# Substitutions in an antibody Fv modelled against type II 3-dehydroquinate dehydratase

The starting design is an antibody Fv that sits across helices and an adjoining strand of its target, type II 3-dehydroquinate dehydratase from Lachnospiraceae. All structures are models, and every effect on binding comes from a calculation rather than a measurement.

Target: MSKFLMLHGYGHDMMGKNPNGKHGSTTMEMLDDMLLKKAKELNVEVESFQNNDTKVVSDRIFSASAEFDGILFNPASWMDNGQDLCEALDKCTIPVLEIHLGNFNKKDTVTNVIAPHVTGILSGFGEQVYPLGLEVLNTYLKNR

Starting design: VH: QVQLQQSGPELVKPGASVKISCKASGYSFLFYAISWVKQRPGEGPEWIGRIEPYEGITSSTGKFKDKATLTADKSSNTAYIHLSSLTSEDSAVYFCARDSYTRSFAYWGQGTTLTVSS VL: DIQMTQSPASLSASVGEAVTITCRLSENVGKKLAWYQQKQGKSPQLLVYRASFLAEGVPSRFSGSGSGTQFSLKINSLQPEDFGTYYCQHYKGDTRTFGGGTKLEIK

A model of the two together, with the target as the first chain:
Amino acid sequence: MSKFLMLHGYGHDMMGKNPNGKHGSTTMEMLDDMLLKKAKELNVEVESFQNNDTKVVSDRIFSASAEFDGILFNPASWMDNGQDLCEALDKCTIPVLEIHLGNFNKKDTVTNVIAPHVTGILSGFGEQVYPLGLEVLNTYLKNR
Amino acid sequence: QVQLQQSGPELVKPGASVKISCKASGYSFLFYAISWVKQRPGEGPEWIGRIEPYEGITSSTGKFKDKATLTADKSSNTAYIHLSSLTSEDSAVYFCARDSYTRSFAYWGQGTTLTVSS
Amino acid sequence: DIQMTQSPASLSASVGEAVTITCRLSENVGKKLAWYQQKQGKSPQLLVYRASFLAEGVPSRFSGSGSGTQFSLKINSLQPEDFGTYYCQHYKGDTRTFGGGTKLEIK
């Protein structure tokens, strides 16, 4: 049975707790529930992790290859400034799918420092990038 | 496979201290908490506290704050509970469990029987 | 300091019957509630996590439901191996509390 890590990004522990937030009342816990439901449908496991310290997150990414078959990663603002994570991502021996709810390429200027260091990117489909991303990773592993 | 192997049974006298170990294998020890649970004969499980091995952060109930000290040794992937000033009320089986925010206590140690007898 | 009230405290039922065990909490824990089965002399075994997800290897005759402050565990078509003691447990944040337990005896 394949095992996946959902790696939540910077500030996602506070997602949905700001009434004026871009994604309304959607919380990290709600996204985790969507993932758990999809994992059951796919007959796979998913475990989530969140920490705002890049040192802790780097160590988690580095250790993940021994425990998981793939990583879903929503870097949040680390897309702009997450250079400290890149070495761990480069050393990661399992696929990493970067996910984003919105299409950040619609902005005037976009830098994604994470993108060169991941297996692929899924963006622009709202909350559905989470269950869809899990399916993408599962399909990728089955066809390799 | 995830395994939590606890140290063997302890027979001690009142007033003594004891240290019970929980050696983890089959997963990344630093990134899951270890919880400790006390269970007296005929009673339900009672949560003592948990330790997050990465930074050594602990949480516990007030009842056990002065009774139990939780530590973790990153180099040996081992968590410990130190019980002090033992009385007959401390006689119980003590379990460790891997504590995950997603799945709670999916993996348990086999238990360690502590007998405090004069 | 979340208070947990589990009911009933004990229950007898026949093989093939269905039973329901409830757990009430003094605070809203969202869906951070687990259910365990414990056989005499053994470690507890996880049955349900996040209120409604079955742990690996748990038969589909078990089901969990609820959120917030009220939760239920249902066992359909009881089997002889289902007797034992059942516990609810919250795991919201960094604290954990177990319910008082339900002893299930098979007639």

Numbering is sequential along each chain and follows no antibody scheme. Heavy-chain CDR-H1 and CDR-H2 cover the helical surface from target V56 to E67. CDR-H3 meets the strand, where heavy-chain R103 forms a salt bridge with target E47 and a hydrogen bond to the backbone of target V46. Light-chain Y49, R50 and F53 gather around target L36 on another helix.

## Trial 1: heavy-chain S to T at position 100

Heavy-chain S100 in CDR-H3, which hydrogen-bonds to target E47, becomes T. The substitution is predicted to be neutral, so the starting design remains the parent sequence, the best so far and the basis of the next trial. T100 only grazes E47, suggesting that this hydrogen bond contributes little.

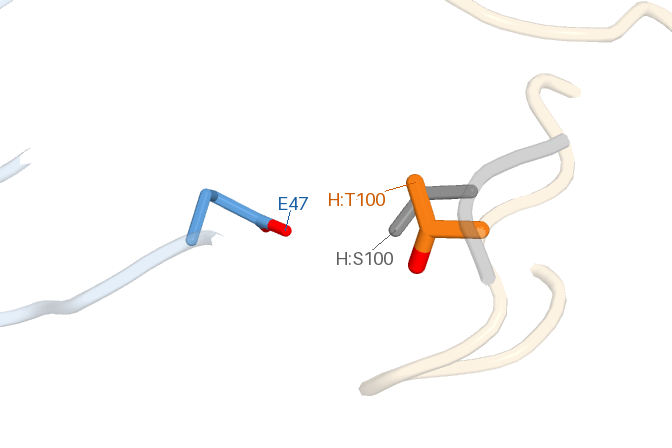
Heavy-chain S to T at position 100 beside target E47, with the old side chain gray, the new one orange and the target blue. These views use one predicted model apiece and draw its polar contacts as dashes; the text follows the consensus of the predictions, so the two can differ.

## Trial 2: heavy-chain F to D at position 31

Heavy-chain F31 in CDR-H1 rests against target F49, D59 and R60. Replacing it with D is strongly disfavored by the calculation, and the Fv cannot be placed reliably. Aspartate probably fails by removing aromatic packing and bringing negative charge near target D59.

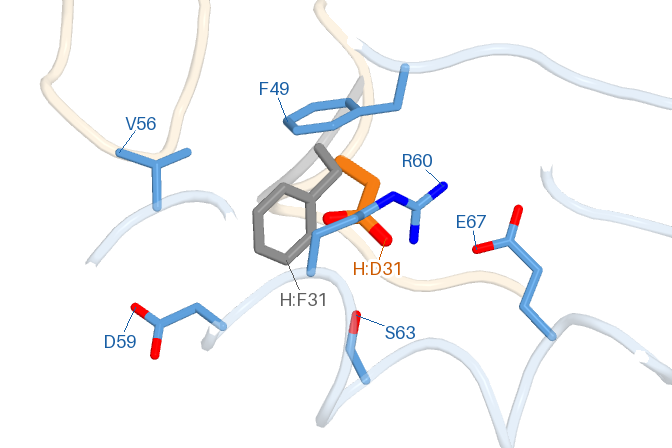
Heavy-chain F to D at position 31, overlaid on the parent pose near target F49, D59 and R60.

## Trial 3: heavy-chain T to L at position 102 and S to G at position 104

Both substitutions lie in CDR-H3. Heavy-chain T102 touches target L36 and hydrogen-bonds to target E47 and S48, while heavy-chain S104 has no stable contact. The pair gives a large predicted gain and enters the parent sequence. L102 lies against target D32, L36 and E47, and G104 makes no lasting contact. Nonpolar packing may suit this groove between helix and strand better than hydrogen bonding, although glycine could also contribute by altering the loop.

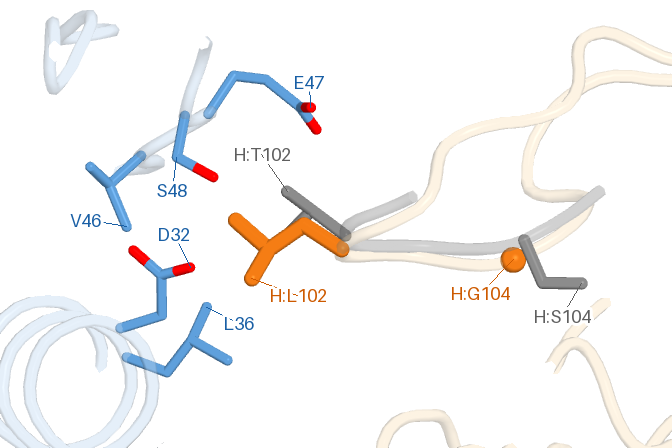
Heavy-chain T to L at position 102 and S to G at position 104, with target D32, L36, V46, E47 and S48.

## Trial 4: heavy-chain F to G at position 31 and D to S at position 99

Heavy-chain F31 now reaches target S63 as well as F49, D59 and R60, whereas heavy-chain D99 in CDR-H3 has no steady partner on the target. The variant is far inferior by the score and has no dependable pose. Loss of the ring is a plausible cause, but the two effects are not separated.

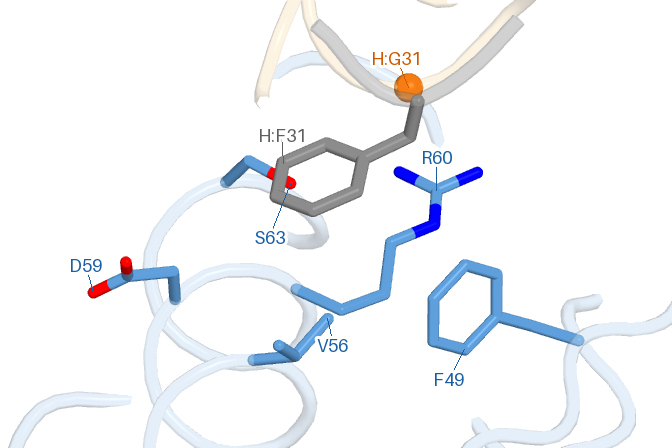
Heavy-chain F to G at position 31, overlaid on the parent pose near target F49, D59, R60 and S63.

## Trial 5: heavy-chain Y to N at position 27 and F to L at position 31

In CDR-H1, heavy-chain Y27 just brushes target E67, and heavy-chain F31 occupies the patch around target F49. Changing both is expected to hurt greatly, and the model finds no convincing placement. Leucine may be a poor substitute for a flat ring, or Y27 may support the loop.

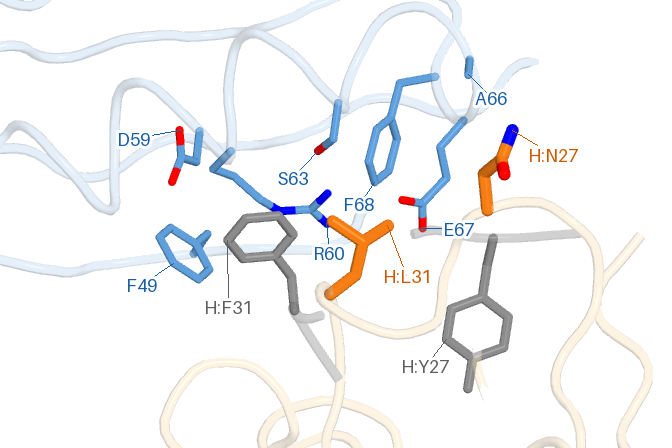
Heavy-chain Y to N at position 27 and F to L at position 31, overlaid on the parent pose near target F49, R60 and E67.

## Trial 6: heavy-chain I to S at position 57 and D to E at position 99

Neither heavy-chain I57 in CDR-H2 nor D99 touches the target consistently. Their joint replacement is predicted to be beneficial and is carried forward. The new residues also lack stable contacts, but heavy-chain L102 gains packing with target V46 and S48. The effect may be indirect, and the contacts do not reveal which substitution is responsible.

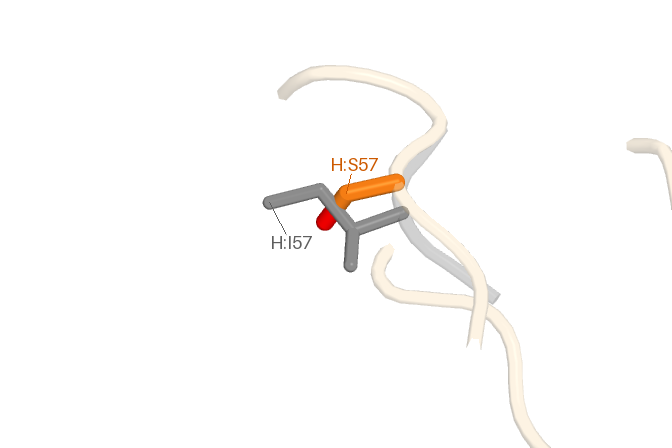
Heavy-chain I to S at position 57, with no target residue near enough to draw.

## Trial 7: heavy-chain F to Q at position 31 and light-chain R to N at position 50

Heavy-chain F31 lies on the target F49 patch, and light-chain R50 in CDR-L2 forms a salt bridge with target D33. The result is a large predicted loss, with no reliable binding geometry. Neutral amides presumably replace neither the ring packing nor the charge pair, though either loss could dominate.

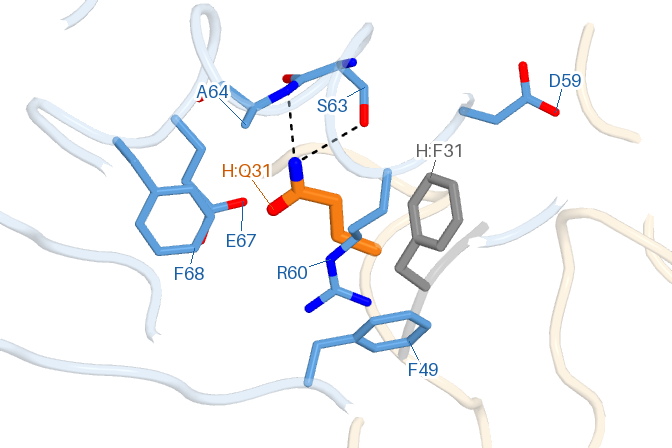
Heavy-chain F to Q at position 31, near target F49, D59, R60 and S63.

## Trial 8: heavy-chain L to R at position 102

Heavy-chain L102, nestled among target D32, L36, V46, E47 and S48, becomes R. The calculation strongly disfavors this substitution. R102 forms salt bridges with target E29 and D32 but gives up L36 and the strand, and heavy-chain Y101 loses target M28. The new charge pairs apparently cannot repay the lost packing.

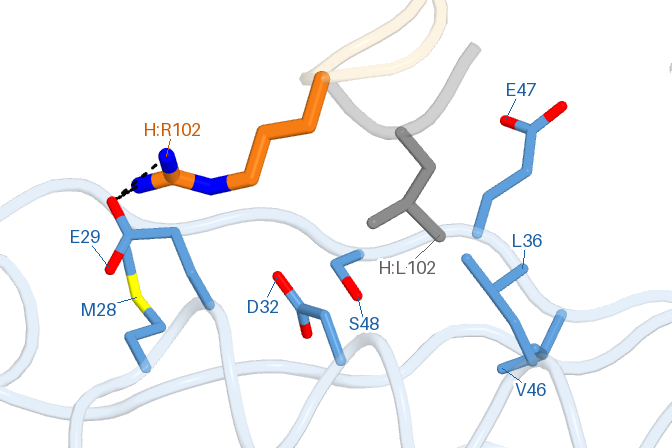
Heavy-chain L to R at position 102, near target E29, D32, L36 and E47.

## Trial 9: heavy-chain Y to L at position 54 and S to T at position 100

Heavy-chain Y54 in CDR-H2 leans on target V56 and D59 and hydrogen-bonds to the latter, while heavy-chain S100 bonds to target E47. The pair is predicted to be highly deleterious. L54 retains only V56, T100 keeps the bond to E47, and heavy-chain F31, Y32 and Y101 each lose packing. Because T100 alone is neutral in an earlier parent sequence, removal of the tyrosine is the likelier cause.

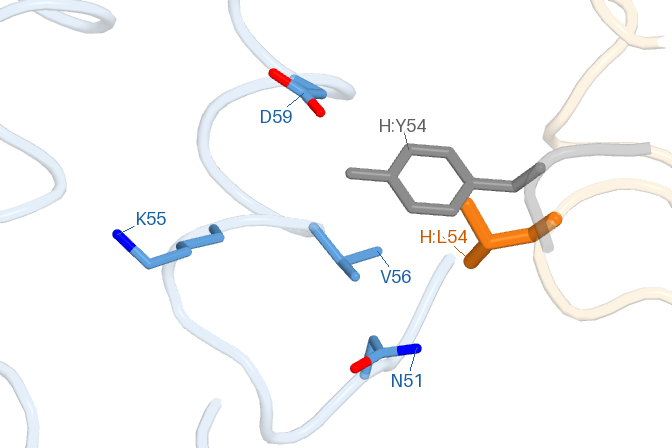
Heavy-chain Y to L at position 54, with target N51, K55, V56 and D59.

## Trial 10: light-chain E to M at position 56

Light-chain E56 in CDR-L2 sits near the like charge of target E45. With M in its place, predicted binding is essentially unchanged, and the parent sequence keeps E. M56 only skims target M1 and E45, so the original repulsion seems to cost little.

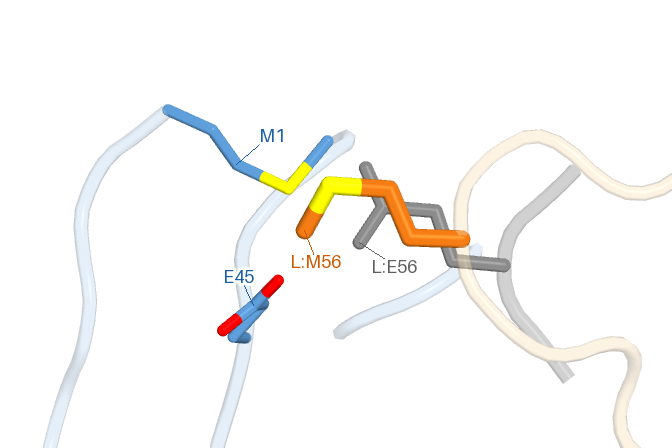
Light-chain E to M at position 56, with target M1 and E45.

## Trial 11: heavy-chain L to E at position 102 and light-chain F to K at position 53

Heavy-chain L102 fills the groove beside target L36, and light-chain F53 in CDR-L2 covers target L36 and K37. Making both charged brings a large predicted loss and leaves the pose uncertain. Each substitution plausibly trades nonpolar packing for repulsion, with glutamate near target D32 and E47 and lysine near target K37.

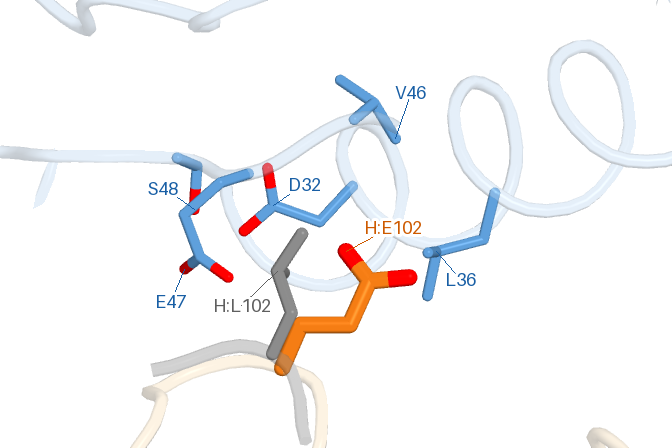
Heavy-chain L to E at position 102, overlaid on the parent pose near target D32, L36 and E47.

## Trial 12: heavy-chain F to T at position 31 and Y to T at position 101

Heavy-chain F31 contacts the target F49 patch, while heavy-chain Y101 in CDR-H3 touches target M28 and hydrogen-bonds to target E29. By the score, the double threonine variant is far inferior. No trustworthy pose emerges, perhaps because short side chains cannot span the space left by one or both rings.

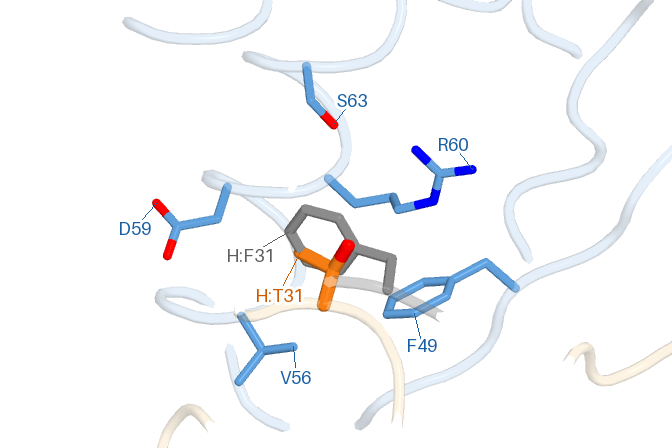
Heavy-chain F to T at position 31, near target F49, D59, R60 and S63.

## Trial 13: heavy-chain S to Y at position 100

Heavy-chain S100, hydrogen-bonded to target E47, becomes Y. This substitution is expected to hurt. Y100 presses against E47 and bonds to the backbone of target S48, but heavy-chain F31, Y32 and Y101 lose packing with target S63, E67 and M28, respectively. The bulky ring probably displaces the surrounding loops.

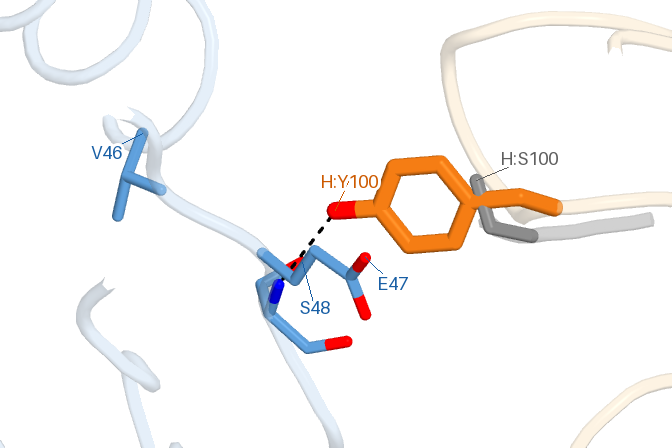
Heavy-chain S to Y at position 100, with target V46, E47 and S48.

## Trial 14: heavy-chain F to H at position 31

Histidine replaces heavy-chain F31, which touches target F49, D59, R60 and S63. A large predicted loss follows. H31 keeps D59 and R60 but not F49 or S63, and heavy-chain S28 loses its hydrogen bond to target E67. A smaller, more polar ring appears insufficient here.

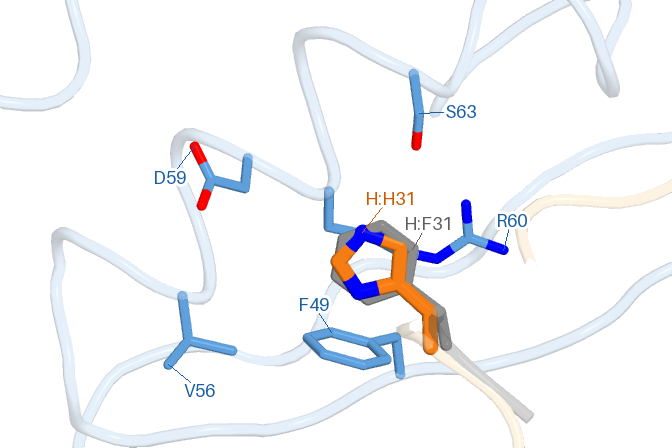
Heavy-chain F to H at position 31, near target F49, D59, R60 and S63.

## Trial 15: heavy-chain Y to M at position 32 and Y to N at position 54

Heavy-chain Y32 in CDR-H1 contacts target E47 and hydrogen-bonds to target R60 and E67, while heavy-chain Y54 engages target V56 and D59. Replacing both is strongly disfavored by the calculation, which yields no secure placement. The combination of ring and hydroxyl probably matters at one or both sites.

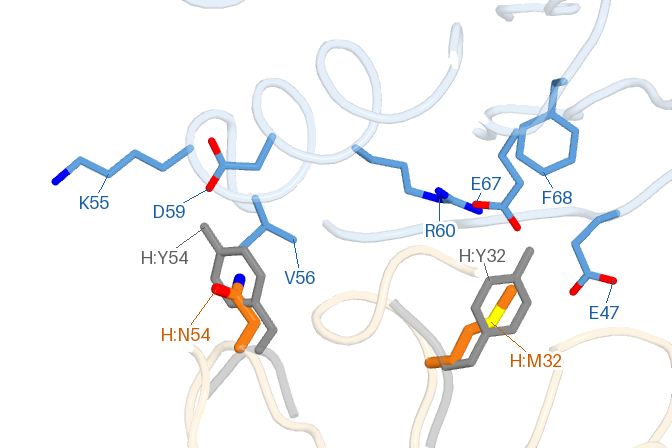
Heavy-chain Y to M at position 32 and Y to N at position 54, near target E47, V56, D59, R60 and E67.

## Trial 16: light-chain K to W at position 32

Light-chain K32 in CDR-L1, which forms a salt bridge with target E29, becomes W. The substitution is favored by the calculation and is retained. W32 both hydrogen-bonds to E29 and lies against it, although heavy-chain Y32 and L102 lose packing with target E47 and V46, respectively. The indole likely adds contact surface while preserving a polar interaction.

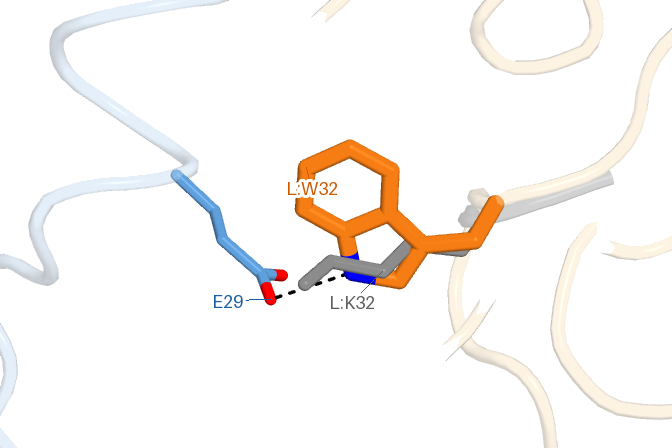
Light-chain K to W at position 32, with target E29.

## The final design and what the predictions favor

The best design, from trial 16, is far superior to the start by the score. It carries heavy-chain I to S at position 57, D to E at position 99, T to L at position 102 and S to G at position 104, plus light-chain K to W at position 32.

Final design: VH: QVQLQQSGPELVKPGASVKISCKASGYSFLFYAISWVKQRPGEGPEWIGRIEPYEGSTSSTGKFKDKATLTADKSSNTAYIHLSSLTSEDSAVYFCARESYLRGFAYWGQGTTLTVSS VL: DIQMTQSPASLSASVGEAVTITCRLSENVGKWLAWYQQKQGKSPQLLVYRASFLAEGVPSRFSGSGSGTQFSLKINSLQPEDFGTYYCQHYKGDTRTFGGGTKLEIK

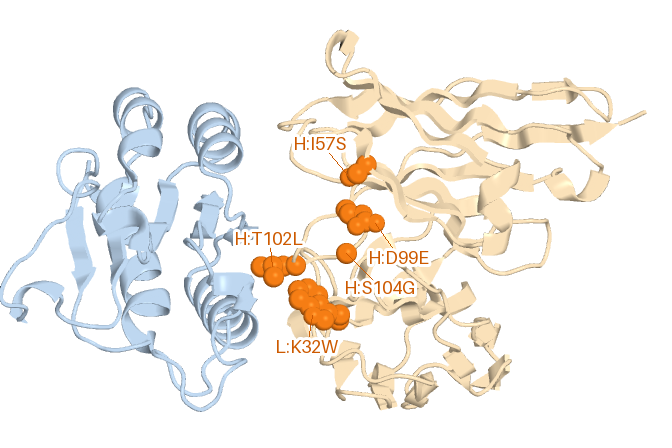
The final complex, with the target pale blue, the binder pale orange and side chains that differ from the start as orange spheres.

The predictions most clearly favor a nonpolar aromatic ring at heavy-chain position 31, against target F49 and R60, and an aliphatic side chain at heavy-chain position 102, beside target L36. They also favor tryptophan at light-chain position 32 and a small residue at heavy-chain position 100. Paired substitutions give less direct support for keeping heavy-chain Y32, Y54 and Y101 and light-chain R50 and F53. Heavy-chain R103 retains its salt bridge to target E47 but is untested.

The calculations argue against small or polar residues at heavy-chain position 31, charge at 102 and bulk at 100. Although this target surface is rich in acidic residues, predicted binding benefits more from close packing than from salt bridges formed at its expense.